# Binder swaps against a putative Fis-like DNA-binding protein

The target was a putative Fis-like DNA-binding protein from bacteria.

Target sequence: MAKSARNKTPVKKHSAPRTGAATVRVKNPPLRDYTEEALQKYFGDLNGHRPGDLYELVLGEIEEPLFKTVLDYTKGNQSVAAEILGINRATLRKKLRHYQLLG

Starting minibinder sequence: MNELIAYLALRLIFALGKHLYKIAKNEAKKDKKFLKKAKKSVREMFEKFEKDFGIKLGEFSEEEYKKMGVDKKFYDKIMEKD

Predicted complex (target, then binder):
């Protein structure tokens, strides 16, 4: 009896050999998944203590290199950088000042 | 491409690890087990990063750590033997 009639497609399925498909990307997870896993471990290991300023802590580690890299790509052109980033120029300039990238 | 993801992931785990360790250190007199657990947890974060990205953080110079924007002294403290 072949399993073909059960119509479990490999792309979409969660059938018997689940582990093979689920683990195929564990070695180099997307940044989104890695971030979630790291945060889950962080929260799980806080031992009941509450963190503060987590939004700025996490966001800053991504934003600073992002803005620096885009600014380098545009050779310092803030208008083009803002357009690439999809944010208005005033917002970008405030962020650049915050991260001390206006120098 | 994988270099950018690794760089951002590295900055993230250092920030989270330092924050966890700082919280645990501030509570150490009340809860010595928490500090020991936090150190182990951060060590595990570093080890998972090294495995996932094929990188050996202990082999980087202080200049390389500075370029990446992460704290080598903290790494050394976490990985230090008892």
């Amino acid at each position: 009896m072949a399993k073909s009639a059960r119509n479990k497609t490999p792309v979409k399925k969660h059938s018997a050999p689940r582990t093979g498909a689920a683990t195929v990307r564990v070695k180099n997870p997307p940044l989104r998944d890695y971030t979630e896993e790291a945060l889950q471990k962080y929260f799980g290991d806080l031992n009941g203590h509450r963190p503060g300023d987590l939004y700025e802590l996490v966001l800053g580690e991504i934003e600073e290199p992002l803005f620096k890299t885009v600014l380098d790509y545009t050779k310092g052109n803030q208008s083009v950088a803002a357009e690439i980033l999809g944010i208005n120029r005033a917002t970008l300039r405030k962020k650049l000042r915050h991260y001390q990238l206006l120098g | 491409m994988n270099e950018l993801i690794a760089y951002l992931a590295l900055r993230l785990i250092f920030a989270l690890g330092k924050h966890l360790y700082k919280i645990a250190k501030n509570e150490a007199k009340k809860d010595k087990k928490f500090l020991k657990k936090a150190k182990k947890s951060v060590r595990e974060m570093f080890e998972k990063f090294e495995k996932d990205f094929g990188i050996k953080l202990g082999e980087f110079s202080e200049e390389e750590y500075k370029k990446m924007g992460v704290d080598k002294k903290f790494y050394d403290k976490i990985m230090e033997k008892d």

Every structure and outcome here reflects how a predictive model saw the interface, and none was measured in an experiment.

## Contacts with the target's loops

Round 1 gave the binder lysine in place of Glu3, threonine in place of Ile5 and glutamate in place of Asp31. Predicted affinity increased over the starting design, and this variant became the running best. In the binder's first helix, position 3 had no lasting contact with the target before or after, and Thr5 rested against target Leu31 as isoleucine had. In the binder's loop, Asp31 had hydrogen-bonded to target Asn47, whereas the longer Glu31 bonded to target His49. Binder Glu44 also settled against target Lys41. The extra reach of glutamate may have helped, but the gain could not be assigned to any one swap.

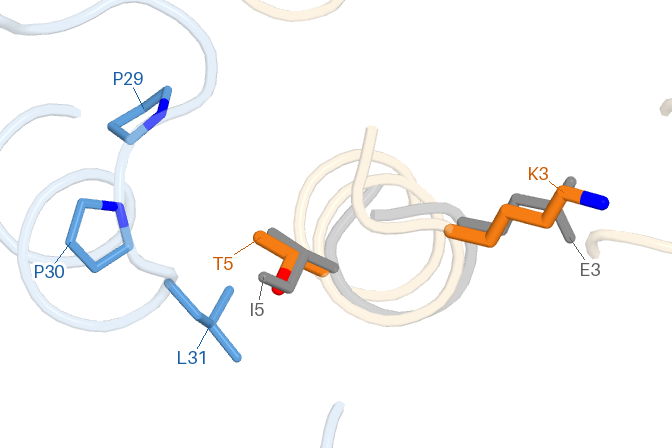
Threonine in place of Ile5 and lysine in place of Glu3, with old side chains in gray, new ones in orange, and target Pro29, Pro30 and Leu31 in blue. The close-ups each come from a single predicted structure, whose polar contacts are dashed; the text goes by what most predictions agree on, which may be fewer bonds.

Round 2 tried methionine in place of Ile23, asparagine in place of Glu27 and leucine in place of Phe34. Computed binding went down sharply, and the swaps were dropped. The original binder residues had all gathered around target His49, with Ile23 also meeting target Pro51 and Phe34 covering target Leu46 and Asn47. The variant could not be placed reliably on the target, so its contacts were unknown. Losing an aromatic ring while reshaping its neighbors plausibly spoiled the fit around this loop.

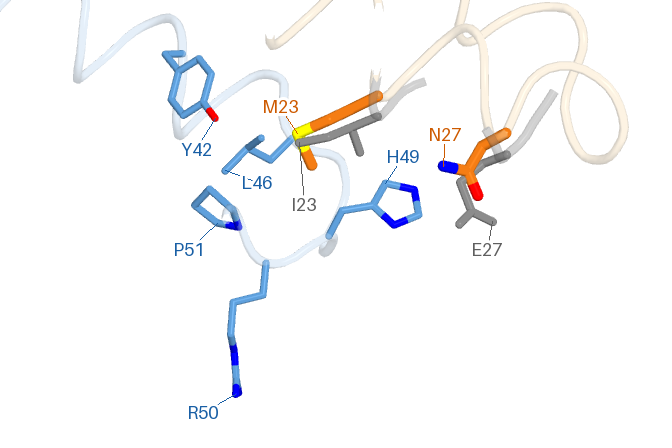
Methionine in place of Ile23 and asparagine in place of Glu27, shown with target Tyr42, Leu46, His49 and Pro51.

Round 3 brought tyrosine in place of Arg11, arginine in place of Glu31 and arginine in place of Phe53. The variant scored far below the running best and was discarded. Binder Arg11 had formed salt bridges with target Glu61 and Glu64, Glu31 had bonded to target His49, and Phe53 had lain against target Pro29 and Tyr34. No dependable arrangement of the complex emerged. Removing a positive charge from an acidic patch and adding one to a largely nonpolar contact were both possible causes, as was the charge reversal in the loop.

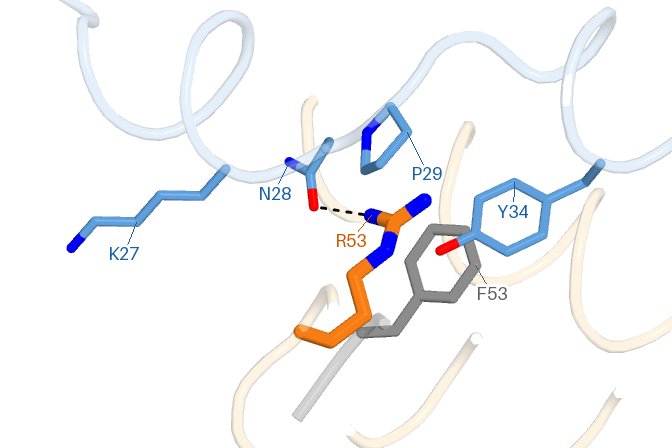
Arginine in place of Phe53, shown with target Lys27, Asn28, Pro29 and Tyr34.

Round 4 combined methionine in place of Glu31, serine in place of Asp52 and tryptophan in place of Phe53. The set was predicted to be strongly deleterious and was not kept. Asp52, in the binder's second helix, had made a salt bridge with target Arg25 and a backbone hydrogen bond with target Asn28. Like Phe53, it had also touched target Pro29 and Tyr34. The new complex was too uncertain to interpret. On chemical grounds, serine could not replace the charge, methionine was a poor hydrogen-bond partner, and tryptophan needed more room.

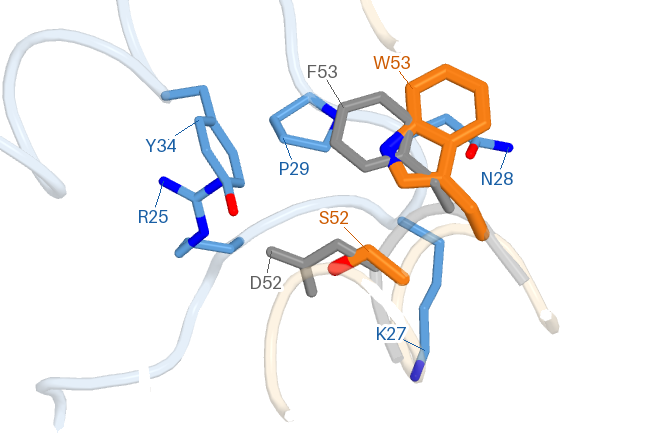
Serine in place of Asp52 and tryptophan in place of Phe53, laid onto the earlier design's pose beside target Arg25, Asn28, Pro29 and Tyr34.

## Acidic and nonpolar patches on the target's helices

Round 5 made a single swap, histidine in place of Arg11. Predicted affinity decreased, so arginine stayed. Besides its salt bridges to target Glu61 and Glu64, binder Arg11 had hydrogen-bonded to the Glu61 backbone and lain along that residue and target Pro65. Histidine only grazed Glu61. Being shorter and mostly uncharged at neutral pH, it probably lacked both the reach and the charge that suited this acidic patch.

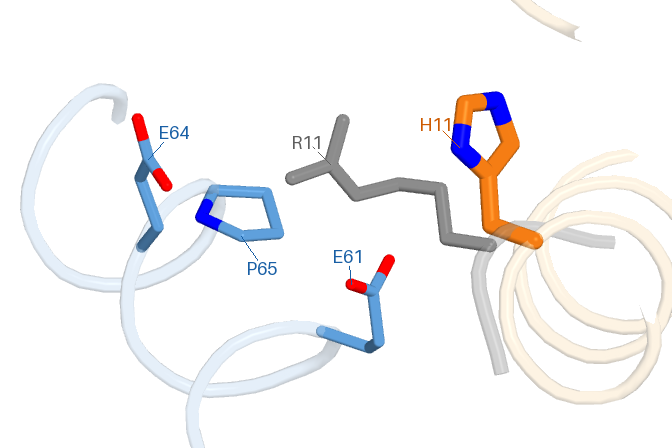
Histidine in place of Arg11, shown with target Glu61, Glu64 and Pro65.

Round 6 introduced methionine in place of Leu8 and tyrosine in place of Phe49. Computed binding went up, and both swaps entered the running best. Binder Met8 kept leucine's contacts with target Leu31, Ile62 and Pro65 and extended to Leu66, while binder Leu4 came against target Pro65 and Thr69. Binder Tyr49 stayed on target Tyr34 and added a hydrogen bond to it involving the backbone. A long, flexible methionine may have filled the nonpolar patch more fully, although this round alone could not separate the swaps.

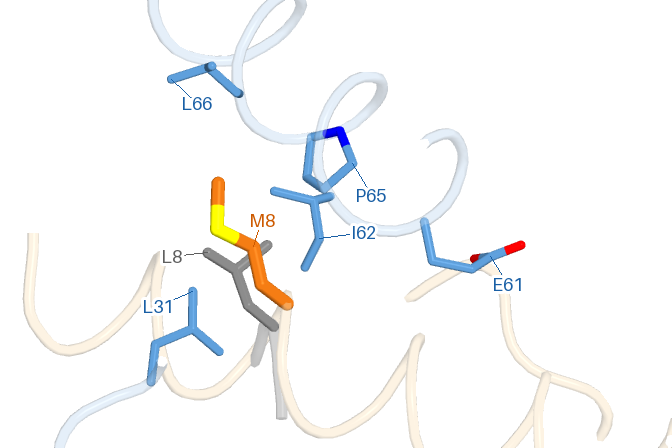
Methionine in place of Leu8, shown with target Leu31, Ile62, Pro65 and Leu66.

Round 7 put aspartate in place of Ser41. Predicted affinity decreased steeply, and serine was retained. From the binder's second helix, Ser41 had hydrogen-bonded to target Asp45. Aspartate replaced that hydroxyl donor with a negative charge close to another, making repulsion the likely cause. Binder Lys37 gained a salt bridge to Asp45, but the disturbance spread: binder His19 and Ile23 lost target Pro51, and binder Glu31 switched from target His49 to Asn47.

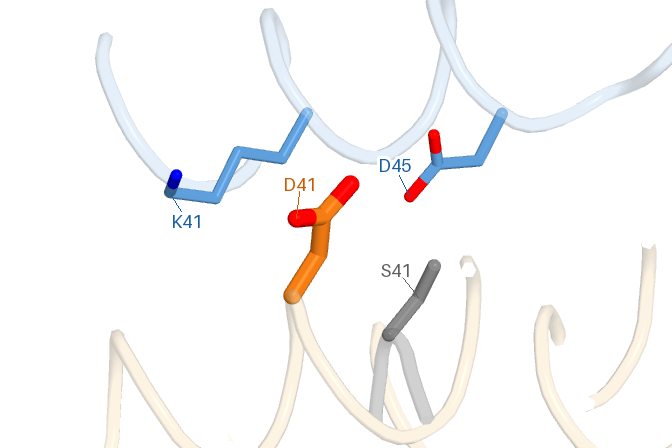
Aspartate in place of binder Ser41, shown with target Lys41 and Asp45.

Round 8 tested leucine in place of Met8, glycine in place of Ala9 and aspartate in place of Glu31. This variant scored below the running best and was set aside. Binder Leu8 fell short of target Leu66, Asp31 bonded to target Asn47 instead of His49, and binder Leu4 lost its contacts. The methyl group of Ala9 had sat against target Tyr34, whereas glycine only brushed Tyr34 and Leu31. Glycine also tends to destabilize helices, so the loss could have come from it, from the reversions, or from both.

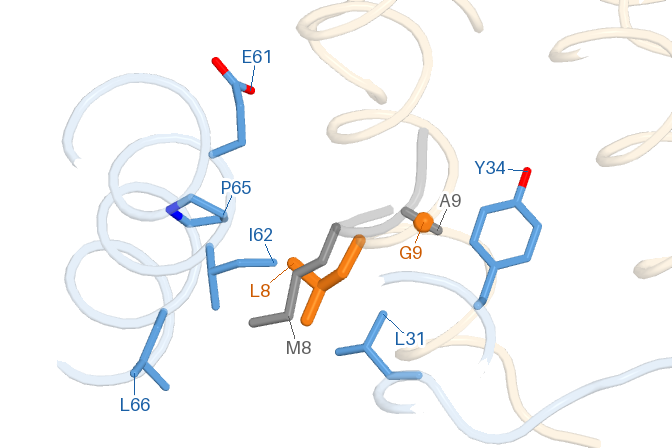
Leucine in place of Met8 and glycine in place of Ala9, shown with target Leu31, Tyr34, Ile62, Pro65 and Leu66.

## Around target Tyr42, Tyr34 and the neighboring loops

Round 9 paired methionine in place of His19 with phenylalanine in place of Lys48. Computed binding went down by a large margin, and neither swap was kept. Binder His19 had hydrogen-bonded to target Tyr42 while fitting against target Pro51 and Leu57; methionine merely leaned on Tyr42. Binder Lys48 had formed a salt bridge with target Glu37, whereas phenylalanine found no stable partner. Each swap traded a specific polar interaction for a hydrophobic side chain, and either could have been costly.

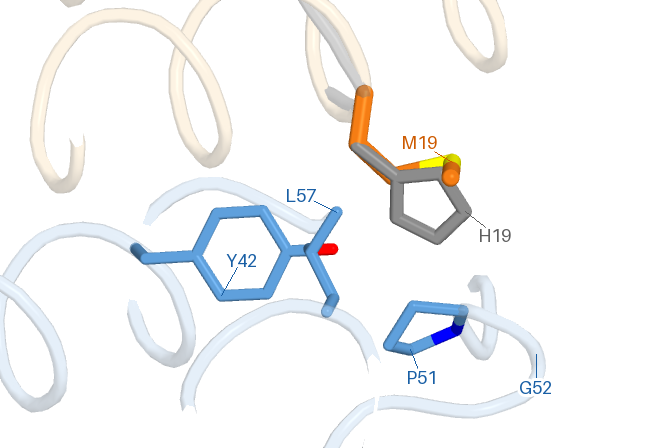
Methionine in place of His19, shown with target Tyr42, Pro51, Gly52 and Leu57.

Round 10 put threonine in place of Ile13. The swap was predicted to be beneficial and joined the running best. Isoleucine, in the binder's first helix, had simply pressed against target Tyr34, while threonine hydrogen-bonded to it. Tyrosine carries a hydroxyl as well as a ring, so a small polar partner plausibly suited it better here. The gain came even though binder Leu4 left the target, Arg11 lost its bond to the target Glu61 backbone, and binder Glu44 drew near the similarly charged target Asp45.

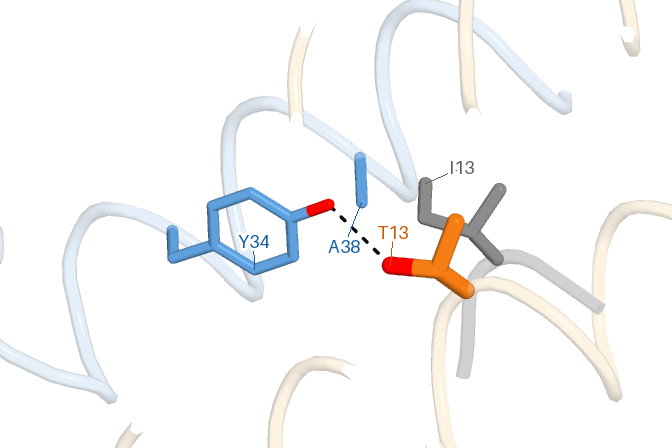
Threonine in place of Ile13, shown with target Tyr34 and Ala38.

Round 11 tried serine in place of Glu27 and tyrosine in place of Phe34. The pair was predicted to be neutral, and the running best was unchanged. Binder Tyr34 preserved the ring contacts with target Leu46, Asn47 and His49 and added hydrogen bonds to the backbone of target Asp45 and Leu46. The short Ser27 nearly lost touch with target His49. A gain and a loss may have cancelled, or neither may have mattered much.

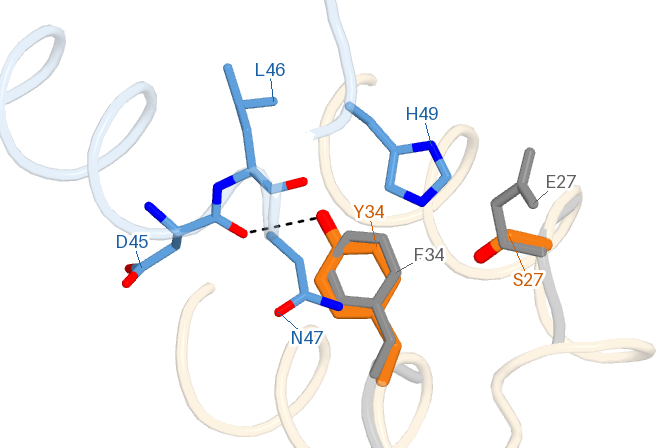
Tyrosine in place of Phe34 and serine in place of Glu27, shown with target Asp45, Leu46, Asn47 and His49.

Round 12 brought phenylalanine in place of Tyr7, tyrosine in place of His19 and tryptophan in place of Phe53. Predicted affinity decreased greatly, and the set was dropped. Binder Phe7 still lay on target Pro65. Tyr19 kept target Pro51 and Leu57 but bonded to the backbone of target Gly52 instead of to Tyr42. Trp53 kept target Asn28 and Pro29 but lost Tyr34. The larger rings thus gave up interactions with the target's tyrosines, a plausible explanation that was not tested swap by swap.

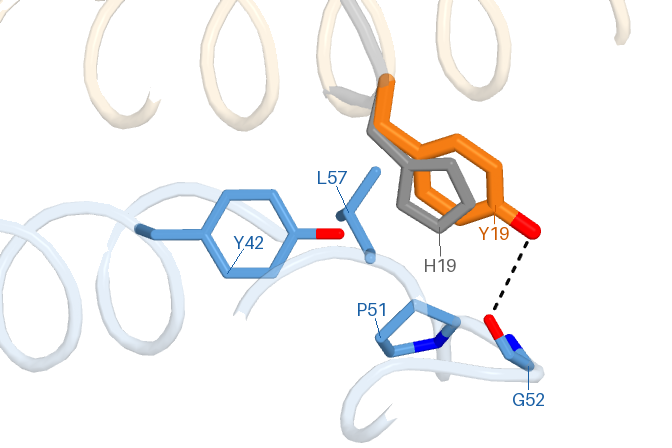
Tyrosine in place of His19, shown with target Tyr42, Pro51, Gly52 and Leu57.

Round 13 combined serine in place of Phe34 with glutamine in place of Phe53. The result scored far below the running best and was not carried forward. Binder Phe34 had covered target Leu46, Asn47 and His49, while Phe53, farther along the second helix, had covered target Asn28, Pro29 and Tyr34. The prediction gave no trustworthy placement for the variant. Smaller polar side chains probably could not replace the broad surfaces these rings had offered.

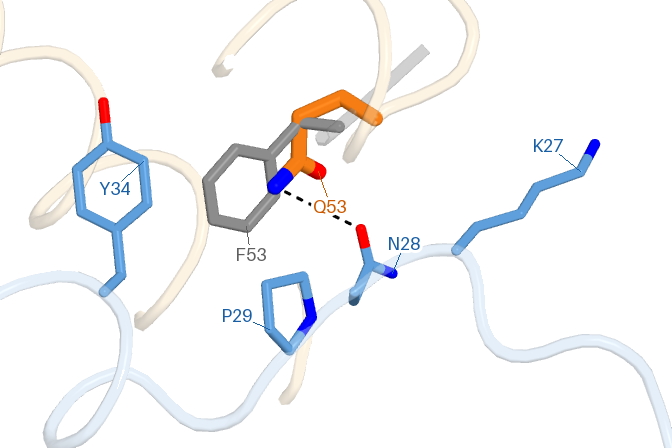
Glutamine in place of Phe53, shown with target Lys27, Asn28, Pro29 and Tyr34.

## The central surface near target Val58 and Tyr34

Round 14 put methionine in place of Ala15. Computed binding stayed about level, so alanine remained. Both side chains met target Leu57 and Glu61, and methionine also reached target Val58. Elsewhere, binder Asp52 came against target Tyr34. The site evidently had room for a longer side chain, but the added contact brought no clear predicted benefit.

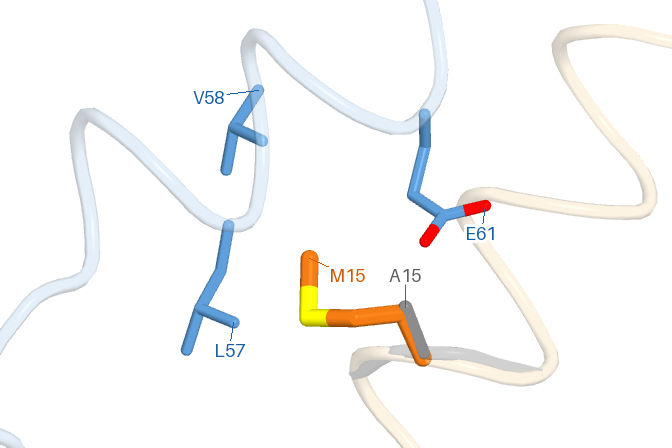
Methionine in place of Ala15, shown with target Leu57, Val58 and Glu61.

Round 15 introduced histidine in place of Met1 and histidine in place of Leu12. Together they were predicted to be highly deleterious and were discarded. Binder position 1 made no persistent contact in either form. Leu12 had nestled against target Thr35 and Val58; His12 kept those neighbors, hydrogen-bonded to Thr35 and also met target Glu61 and Ile62. However, binder Met8 lost target Leu66, and binder His19 and Ile23 lost target Pro51. A polar ring in this largely nonpolar site seemed the likelier cause, though it was not tested alone.

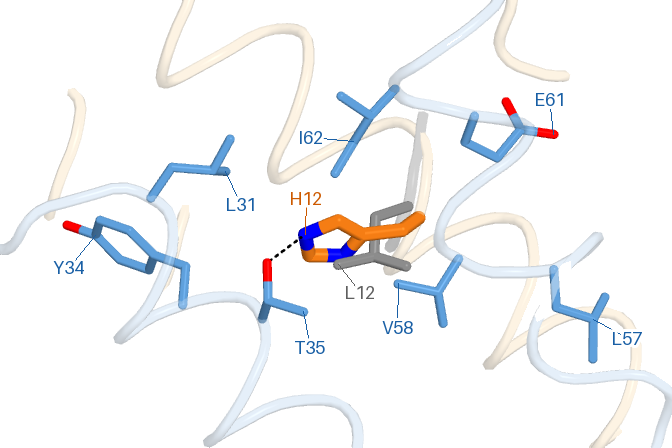
Histidine in place of Leu12, shown with target Thr35, Val58, Glu61 and Ile62.

Round 16 put phenylalanine back in place of Tyr49. The swap was predicted to be neutral, and the running best kept tyrosine. Either ring rested on target Tyr34, and the hydrogen bond seen in round 6 was already absent. The hydroxyl therefore seemed dispensable. This pointed toward Met8 as the source of that earlier gain, with the caveat that Thr13 had arrived in between.

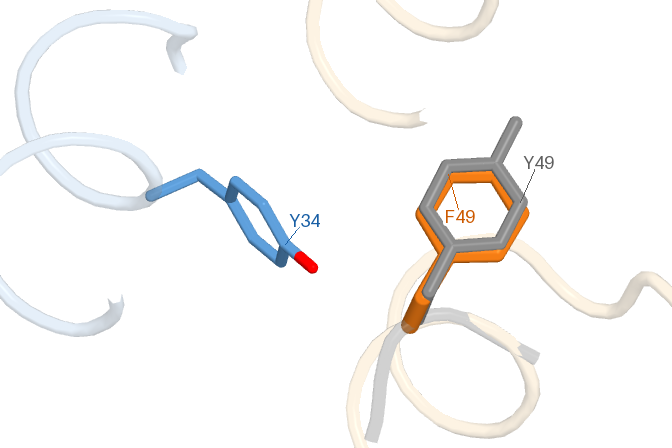
Phenylalanine in place of Tyr49, shown with target Tyr34.

## The whole interface

The best design overall came from round 10 and scored far above the start, with a confidently predicted interface. It carried the swaps to Lys3, Thr5, Met8, Thr13, Glu31 and Tyr49.

Final sequence: MNKLTAYMALRLTFALGKHLYKIAKNEAKKEKKFLKKAKKSVREMFEKYEKDFGIKLGEFSEEEYKKMGVDKKFYDKIMEKD

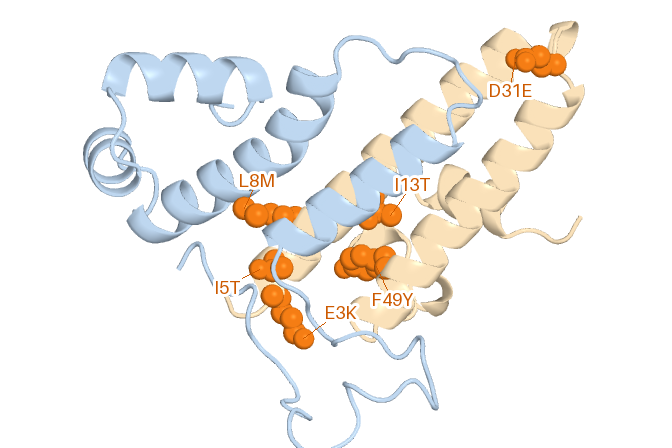
The whole final complex, with the target in pale blue, the binder in pale orange and the side chains that differ from the start as orange spheres.

Along the binder's first helix, the predictions favored nonpolar side chains at positions 8 and 12: methionine toward target Leu31, Ile62, Pro65 and Leu66, and leucine toward target Thr35 and Val58. They also favored a long, positive Arg11 beside target Glu61 and Glu64, and hydrogen bonds from Thr13 to target Tyr34 and from His19 to target Tyr42. Position 15 accepted alanine or methionine.

In the binder's loop and second helix, the favored design held Glu31 toward target His49, a small hydroxyl donor at position 41 toward target Asp45, and Lys48 toward target Glu37. Aromatic rings occupied positions 34, 49 and 53, with phenylalanine or tyrosine tolerated at the first two. Single swaps supported the preferences at positions 11, 13 and 41, while the other preferences rested mainly on combined swaps.

The predictions disfavored an acid at binder position 41 and the loss of arginine at 11. They also disfavored combinations that put histidine at 12 or glycine at 9, replaced His19 or Phe53, or removed the ring at 34. Overall, they favored matching each patch of the target in charge, shape and hydrogen bonding over simply adding contact.